The target was a bacterial TerB family tellurite resistance protein.

Target sequence: MAIDRGSLENSGRMREDRFFLEQDRILVEKLRELRKVEETKQALSEVSGITNQAVLQKLIDLDIHAETVASLAVVPLVEIAWADGRIEDKERAAIMEASAQGGLAKGSPDSQILERWLSHRPGPELLEAWTHYVQGLCEMMGADEREALRRGLLDRARRVAEAAGGFLGLTSGISKSEQRVLDTLEKAFAG

Starting minibinder sequence: QAKERKKEIKRLLAALYKEFKKKIKKSSSTKSKKIIKFIYNLFLSFFLVEFAVVIKEEKKEKQ

The two are predicted to dock like this:
Amino acid sequence: MAIDRGSLENSGRMREDRFFLEQDRILVEKLRELRKVEETKQALSEVSGITNQAVLQKLIDLDIHAETVASLAVVPLVEIAWADGRIEDKERAAIMEASAQGGLAKGSPDSQILERWLSHRPGPELLEAWTHYVQGLCEMMGADEREALRRGLLDRARRVAEAAGGFLGLTSGISKSEQRVLDTLEKAFAG
Amino acid sequence: QAKERKKEIKRLLAALYKEFKKKIKKSSSTKSKKIIKFIYNLFLSFFLVEFAVVIKEEKKEKQ
Repeated sequence: MAIDRGSLENSGRMREDRFFLEQDRILVEKLRELRKVEETKQALSEVSGITNQAVLQKLIDLDIHAETVASLAVVPLVEIAWADGRIEDKERAAIMEASAQGGLAKGSPDSQILERWLSHRPGPELLEAWTHYVQGLCEMMGADEREALRRGLLDRARRVAEAAGGFLGLTSGISKSEQRVLDTLEKAFAG
Repeated sequence: QAKERKKEIKRLLAALYKEFKKKIKKSSSTKSKKIIKFIYNLFLSFFLVEFAVVIKEEKKEKQ
């Protein structure tokens, strides 16, 4: 019967066509994912100024987005604030007030992110992200700019330390976290 | 004294922010502004770290 043979051939071709359409759908979805990653790297680069693709990829791997990358600037503060394992309401409020004097306007996205990090301790991935962020930005600078920044930073750190009465209590966990931050910066400035 | 230390750190921070605003206003390019913002953010981080150290040490002394 011609109907039976023709129906089987059409059914077989429909299965093959659906298989190829499914492979096309899988390919299209993978290409959309790759485009999304590239667009995320482009957005990170636009906001941060970082052009090193390996650094941008590392930030994406650590789930850092263009909307939050600028907030990485306060990660060393978050590390110190959590050094004794807790942050009291009065401590958090004092830190938020000081950050506002530094330009983290109350109610801004950067201020809200900082307050969240001071309310719920972030994982160790945040300091890792900050390390890559610093490395990436230092690579955007010429050697003269890096040296000028290093000298300026050391001079201002000295003046703050003098105003604070020196680095008293350097054996505490706070001192350990501070040393890690300084080591990271020194490595970045060395180039 | 913890109160005097905190006051001086805030004063230095306010001065730093004022200097940053001046540099940003004078900058002519988006790339230069991003570098200036990065430099400022590094200094801001150190000032706030020192502020947090004073807060934690003050708490410790009262206990």

Every structure and outcome here was a computed prediction, not a laboratory measurement.

The first step made two replacements, E50I and K59E, in the starting design, which served as the template (the best design so far). On the binder's second helix, E50 had touched target V160 and F167 near the like-charged E178, while K59 had formed salt bridges with target D84, E88 and E91. Relative to the template, predicted binding deteriorated sharply. The binder could no longer be placed reliably. A glutamate facing that acidic cluster was probably repelled, though either replacement could have contributed.

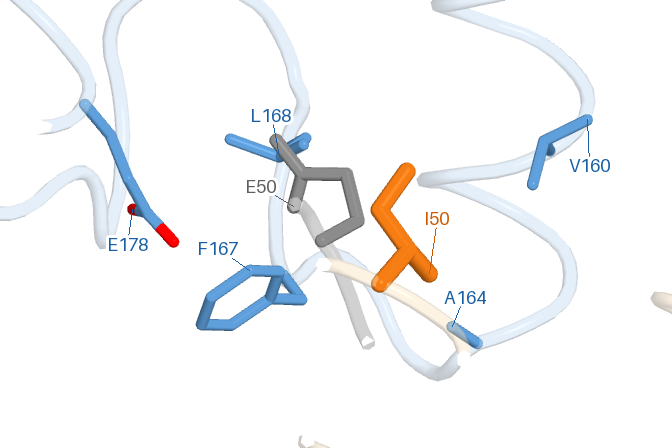
Binder replacement E50I is shown with the old side chain gray, the new one orange, and target residues including V160, F167 and E178 blue. The close-ups each come from a single predicted structure, whose polar contacts are dashed; the discussion ignores those that don't recur across predictions.

The next step, I39V, shortened a second-helix side chain that had rested on target L149. The predicted effect on binding was neutral, and the template was kept. Valine still reached L149, so the missing methyl group seemed dispensable. Binder E50 also lost its contact with target F167, at no apparent cost.

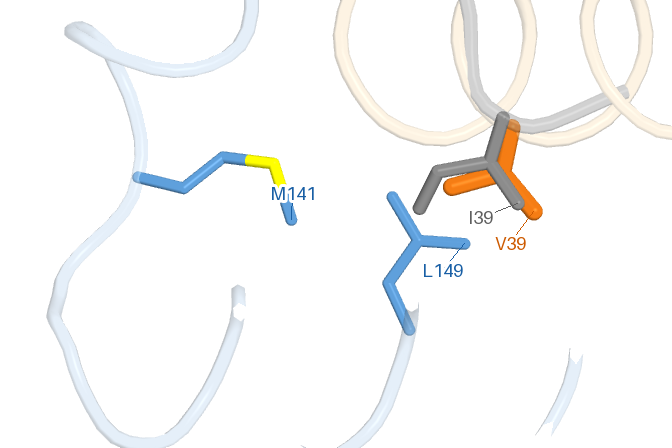
I39V is shown beside target M141 and L149.

I55T changed a residue late in the second helix that had lain against target E91. The model expected binding to fall steeply. It offered no dependable bound structure to inspect. Threonine is branched like isoleucine but smaller and polar, so the loss of nonpolar surface may have been responsible.

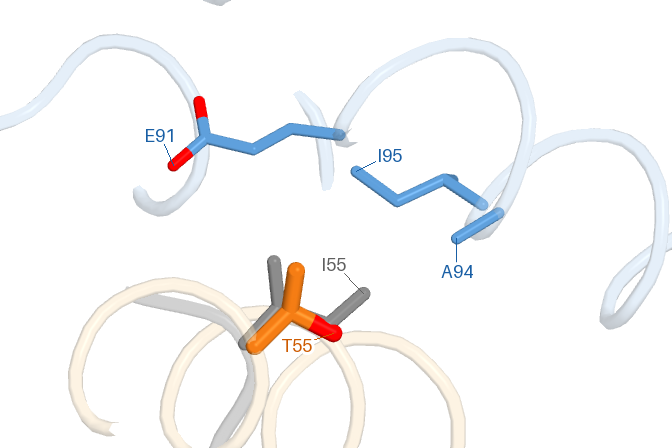
I55T is shown with target E91, A94 and I95.

L13M and I55F came together. On the first helix, L13 had touched target A98 and Q101, while I55 had met target E91. With both in place, predicted binding dropped far below the template's. No convincing arrangement of the complex emerged. Both new residues were hydrophobic, suggesting that shape also mattered at one or both positions.

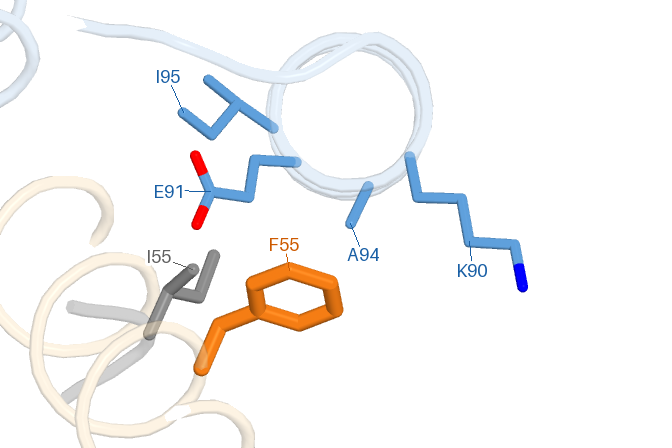
I55F is shown among target K90, E91, A94 and I95.

L13H then changed only the leucine that had sat against target A98 and Q101. Compared with the template, modelled binding deteriorated greatly. The binder's placement became uncertain. A polar, rigid ring was probably a poor substitute for leucine against the target's small nonpolar alanine.

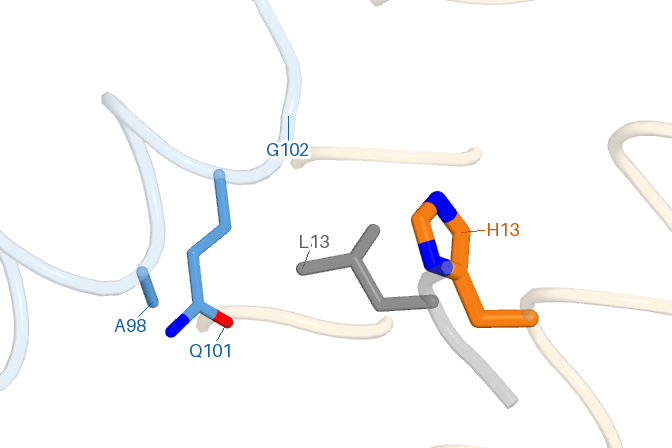
L13H is shown near target A98, Q101 and G102.

F47N and F51L removed two rings from the second helix. F47 had contacted target R156 and V160, and F51 had covered target A94, I95 and A98. The computed effect on binding was strongly detrimental. The new contacts could not be trusted, but reduced hydrophobic coverage was a plausible cause, with each replacement's share unknown.

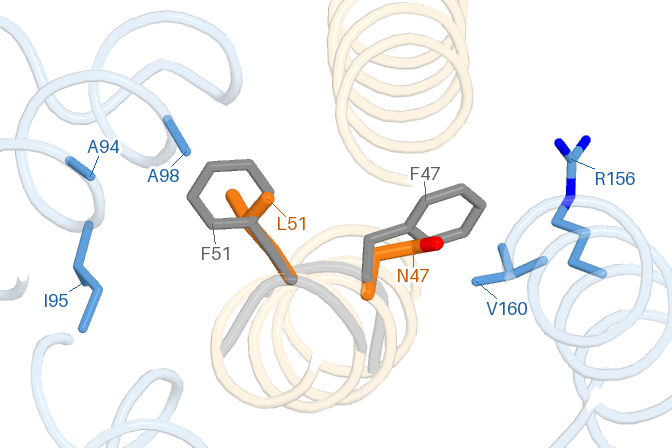
F47N and F51L, laid onto the earlier design's pose, are shown with target A94, I95, A98, R156 and V160.

Another step paired Y17R with E50H. The first-helix tyrosine had lain over target G102 and G103, and the glutamate against target V160 and F167. For this pair, the model expected a large fall in binding. It settled on no clear pose. Glycines leave backbone exposed for a flat ring to cover, which arginine may have done poorly, although the histidine could also have been at fault.

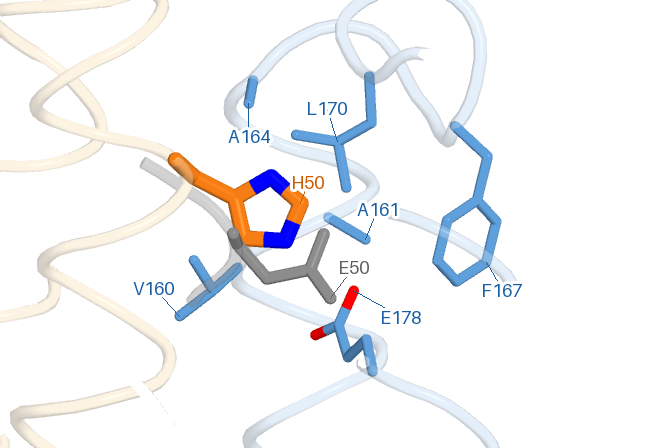
E50H is shown with target residues including V160, F167 and E178.

E50A, made alone, trimmed the same glutamate beside target V160, F167 and E178. With alanine in place, predicted binding fell. It kept V160 but lost F167. Elsewhere, binder A52 left target I80, while binder I9 and V54 reached target A164. Relieving the repulsion from E178 apparently did not repay the altered packing, though F167 alone was an unlikely explanation, since I39V had shed that contact harmlessly.

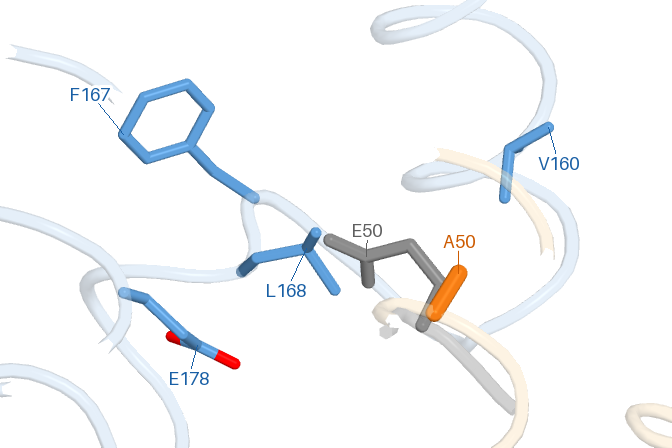
E50A is shown beside target V160, F167, L168 and E178.

L12I and L16F altered the first helix, where L12 had touched target V160 and L16 had only grazed target R156. Against the template, predicted binding deteriorated. I12 retained V160 and F16 settled onto R156, but binder F47 lost R156, and binder K10 lost its salt bridge to target E97. The new ring may have displaced an existing contact instead of adding to the interface.

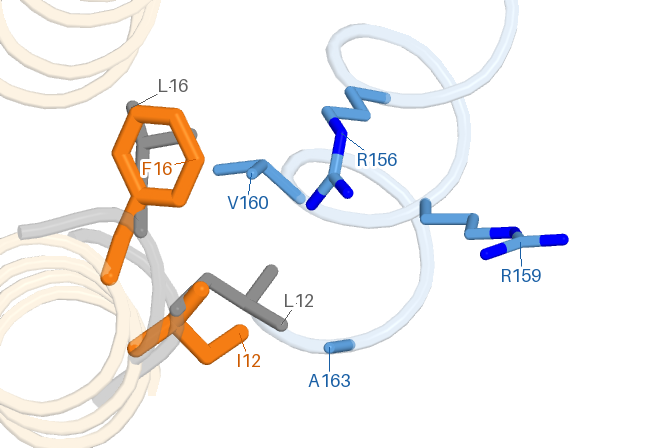
L12I and L16F are shown with target R156, R159, V160 and A163.

K10R and F43S followed. K10 had paired with target E97 and touched Q101, while F43 had nestled among target L149, G152, L153 and R156. The effect on modelled binding was detrimental. R10 only brushed its partners despite keeping the charge, and S43 scarcely reached L153 and R156. The lost salt bridge, the lost packing or both could have explained the decline.

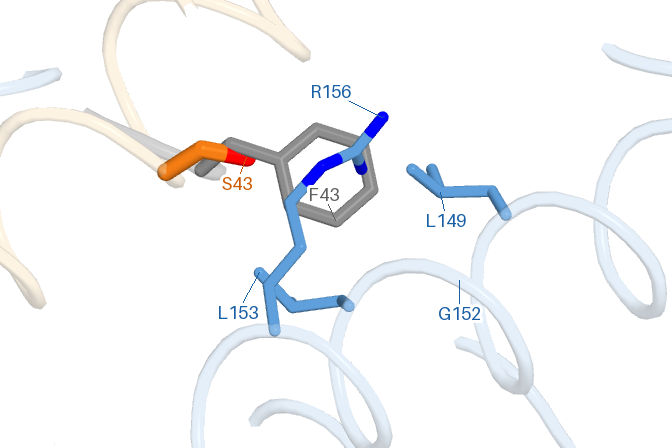
F43S is shown among target L149, G152, L153 and R156.

V54K changed a second-helix residue that had made no consistent contact with the target. The model expected binding to fall a long way. No reliable complex was produced, and the original contacts did not explain why. A long, charged side chain may have disturbed the neighboring hydrophobic surface or the binder's own fold.

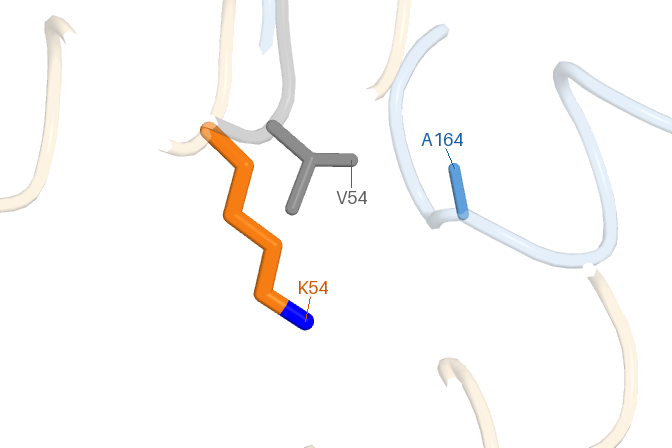
V54K is shown near target A164.

K34V replaced a lysine early in the second helix that had hydrogen-bonded to the backbone of target E46. With valine in place, predicted binding rose, and this design became the template. V34 lay against target S48 and G49. Binder F38 gained packing and N41 a hydrogen bond with target Y133, while binder L44 reached target A73. A compact side chain probably let this part of the helix sit more snugly.

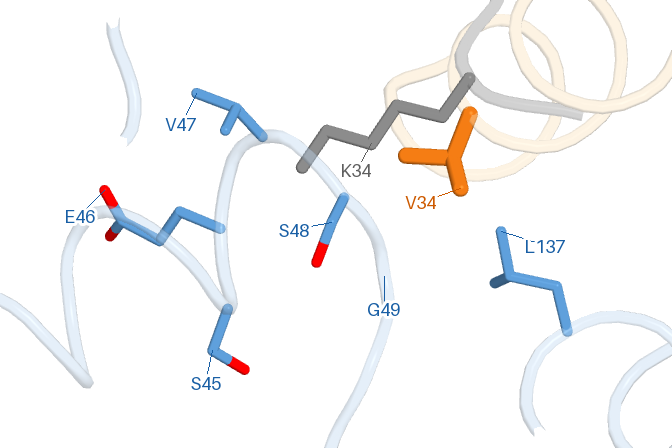
K34V is shown with target residues including E46, S48 and G49.

F38P exchanged a ring that had contacted target Y133, V134, L137, C138 and M141. Relative to the new template, predicted binding improved, and the proline was carried forward. P38 touched only L137, and the recent gains at binder N41 and L44 disappeared, although binder V49 reached target L77. These contacts did not account for the improvement. Proline lacks a backbone amide hydrogen and often bends a helix, so it might have adjusted how the remainder lay on the target.

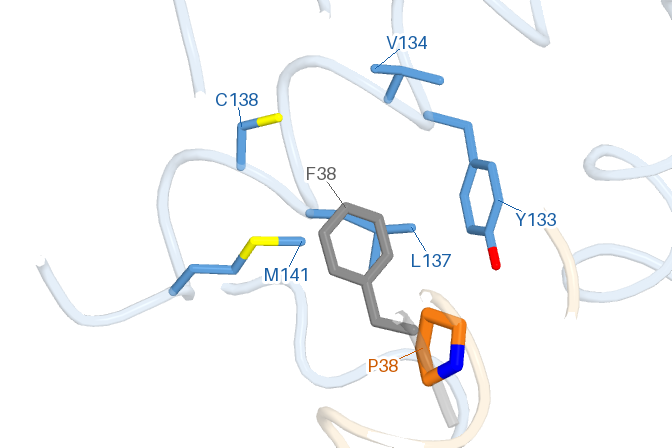
F38P is shown beside target Y133, V134, L137, C138 and M141.

Y40M and L48M were made together in the second helix. Y40 had hydrogen-bonded to the backbone of target G102, and L48 had fitted against target L77, A98 and S99. The predicted effect on binding was severely detrimental. M48 kept the same partners, whereas M40 had no lasting contact. Losing the tyrosine's hydrogen bond was the most visible candidate, but a poorer fit of the flexible M48 remained possible.

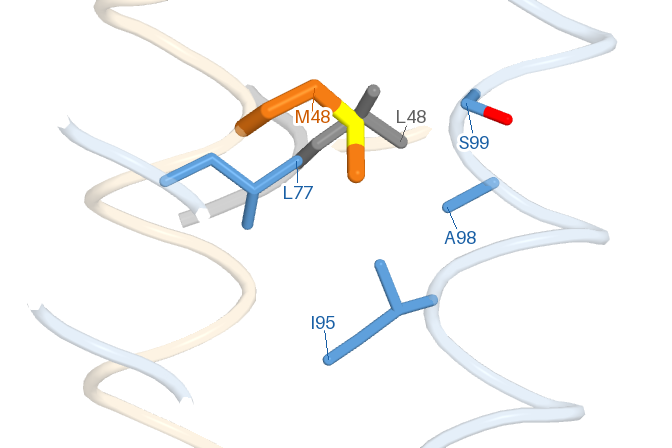
L48M is shown among target L77, I95, A98 and S99.

I35L and K60R lay toward opposite ends of the second helix. I35 had just skimmed target E145, and K60 had lacked a regular partner. The model expected binding to rise, and both replacements entered the template. L35 now rested on target M140, while R60 remained unengaged. Leucine's different branching plausibly helped it reach the nonpolar methionine, but neither replacement was tested alone.

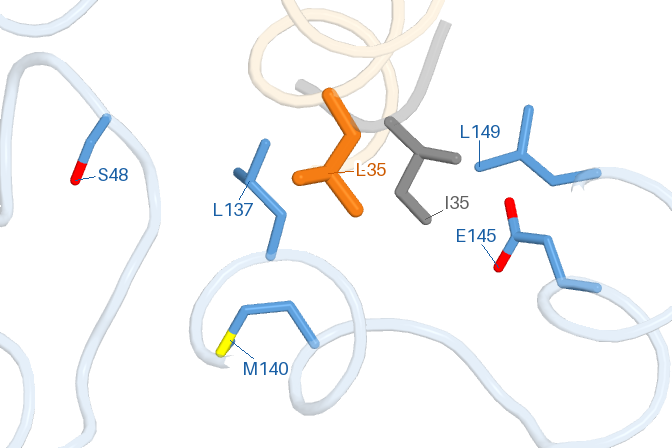
I35L is shown with target residues including L137, M140 and E145.

A2E and V53L came next. A2 had made no persistent target contact, and V53 had lightly touched target I80 and I174. With these in place, computed binding fell sharply. L53 pressed against target I80, I174 and E178, and the binder shifted. Its first helix gained contacts through L16 and F20, but K10, L13 and Y17 parted from target E97, A98 and G102, respectively. The larger leucine may have acted as a wedge, though an effect of A2E was not excluded.

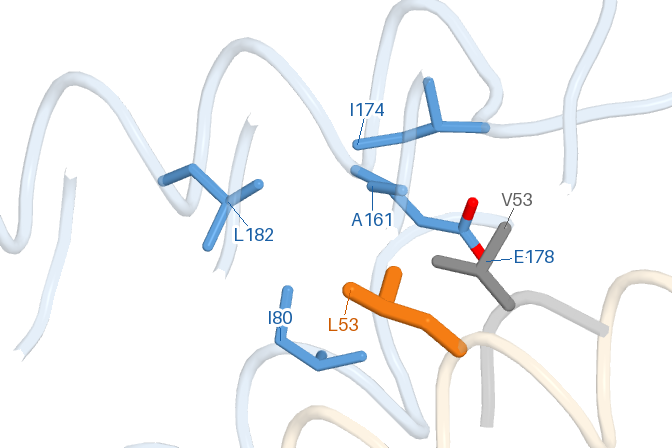
V53L is shown near target residues including I80, I174 and E178.

F43K was combined with K59R. F43 had covered target L149, G152 and L153, and K59 had formed salt bridges with target D84, E88 and E91. Predicted binding persisted essentially unchanged, so the template was retained. K43 kept only L149, while R59 preserved the salt bridges and added a hydrogen bond to the backbone of target R86. Binder F46 and V53 also reached target R156 and V160, respectively. These gains may have offset the missing ring, or lysine's long hydrocarbon stem may have partly stood in for it.

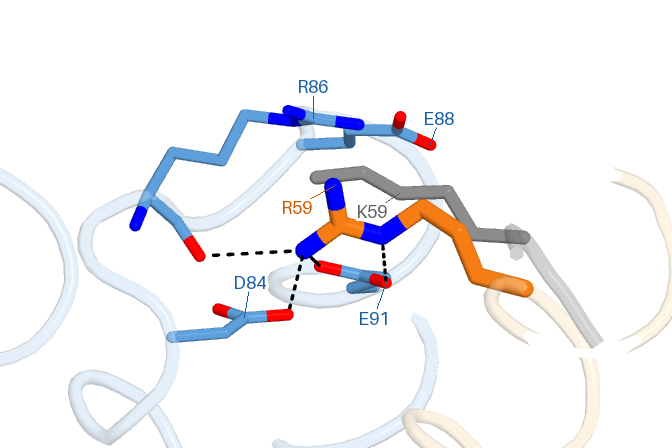
K59R is shown with target D84, R86, E88 and E91.

The best design overall carried K34V, I35L, F38P and K60R. It had a confidently modelled interface and was predicted to bind far better than the starting design.

Final sequence: QAKERKKEIKRLLAALYKEFKKKIKKSSSTKSKVLIKPIYNLFLSFFLVEFAVVIKEEKREKQ

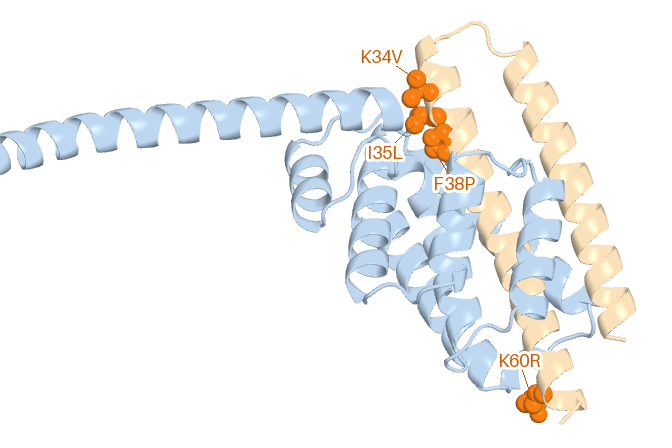
The whole final complex is shown with the target pale blue, the binder pale orange, and side chains that differ from the start as orange spheres.

For this target, the predictions favored a largely hydrophobic second helix with a positively charged end. Binder F46, F47, L48, V49 and F51 covered a surface that included target L77, I80, I95, A98, L153 and R156, while binder K56 and K59 met the acidic cluster of target D84, E88 and E91. Binder Y40 and S45 supplied hydrogen bonds to the target backbone, and the first helix added a salt bridge from K10 and packing from L13 and Y17. Early in the second helix, the predictions preferred valine at 34 and proline at 38, along with leucine at 35 when paired with arginine at 60. Valine was tolerated at 39, as was lysine at 43 together with arginine at 59.

The clearest things to avoid, each predicted to weaken binding on its own, were histidine at binder position 13, alanine at 50, lysine at 54 and threonine at 55. Paired replacements argued more tentatively against an acid at 59, serine at 43, extra bulk at 16, 53 or 55, and giving up the aromatic residues at 17, 40, 47 and 51. Overall, the predictions favored preserving the central packing and charge pairing while refining the fit near the start of the second helix.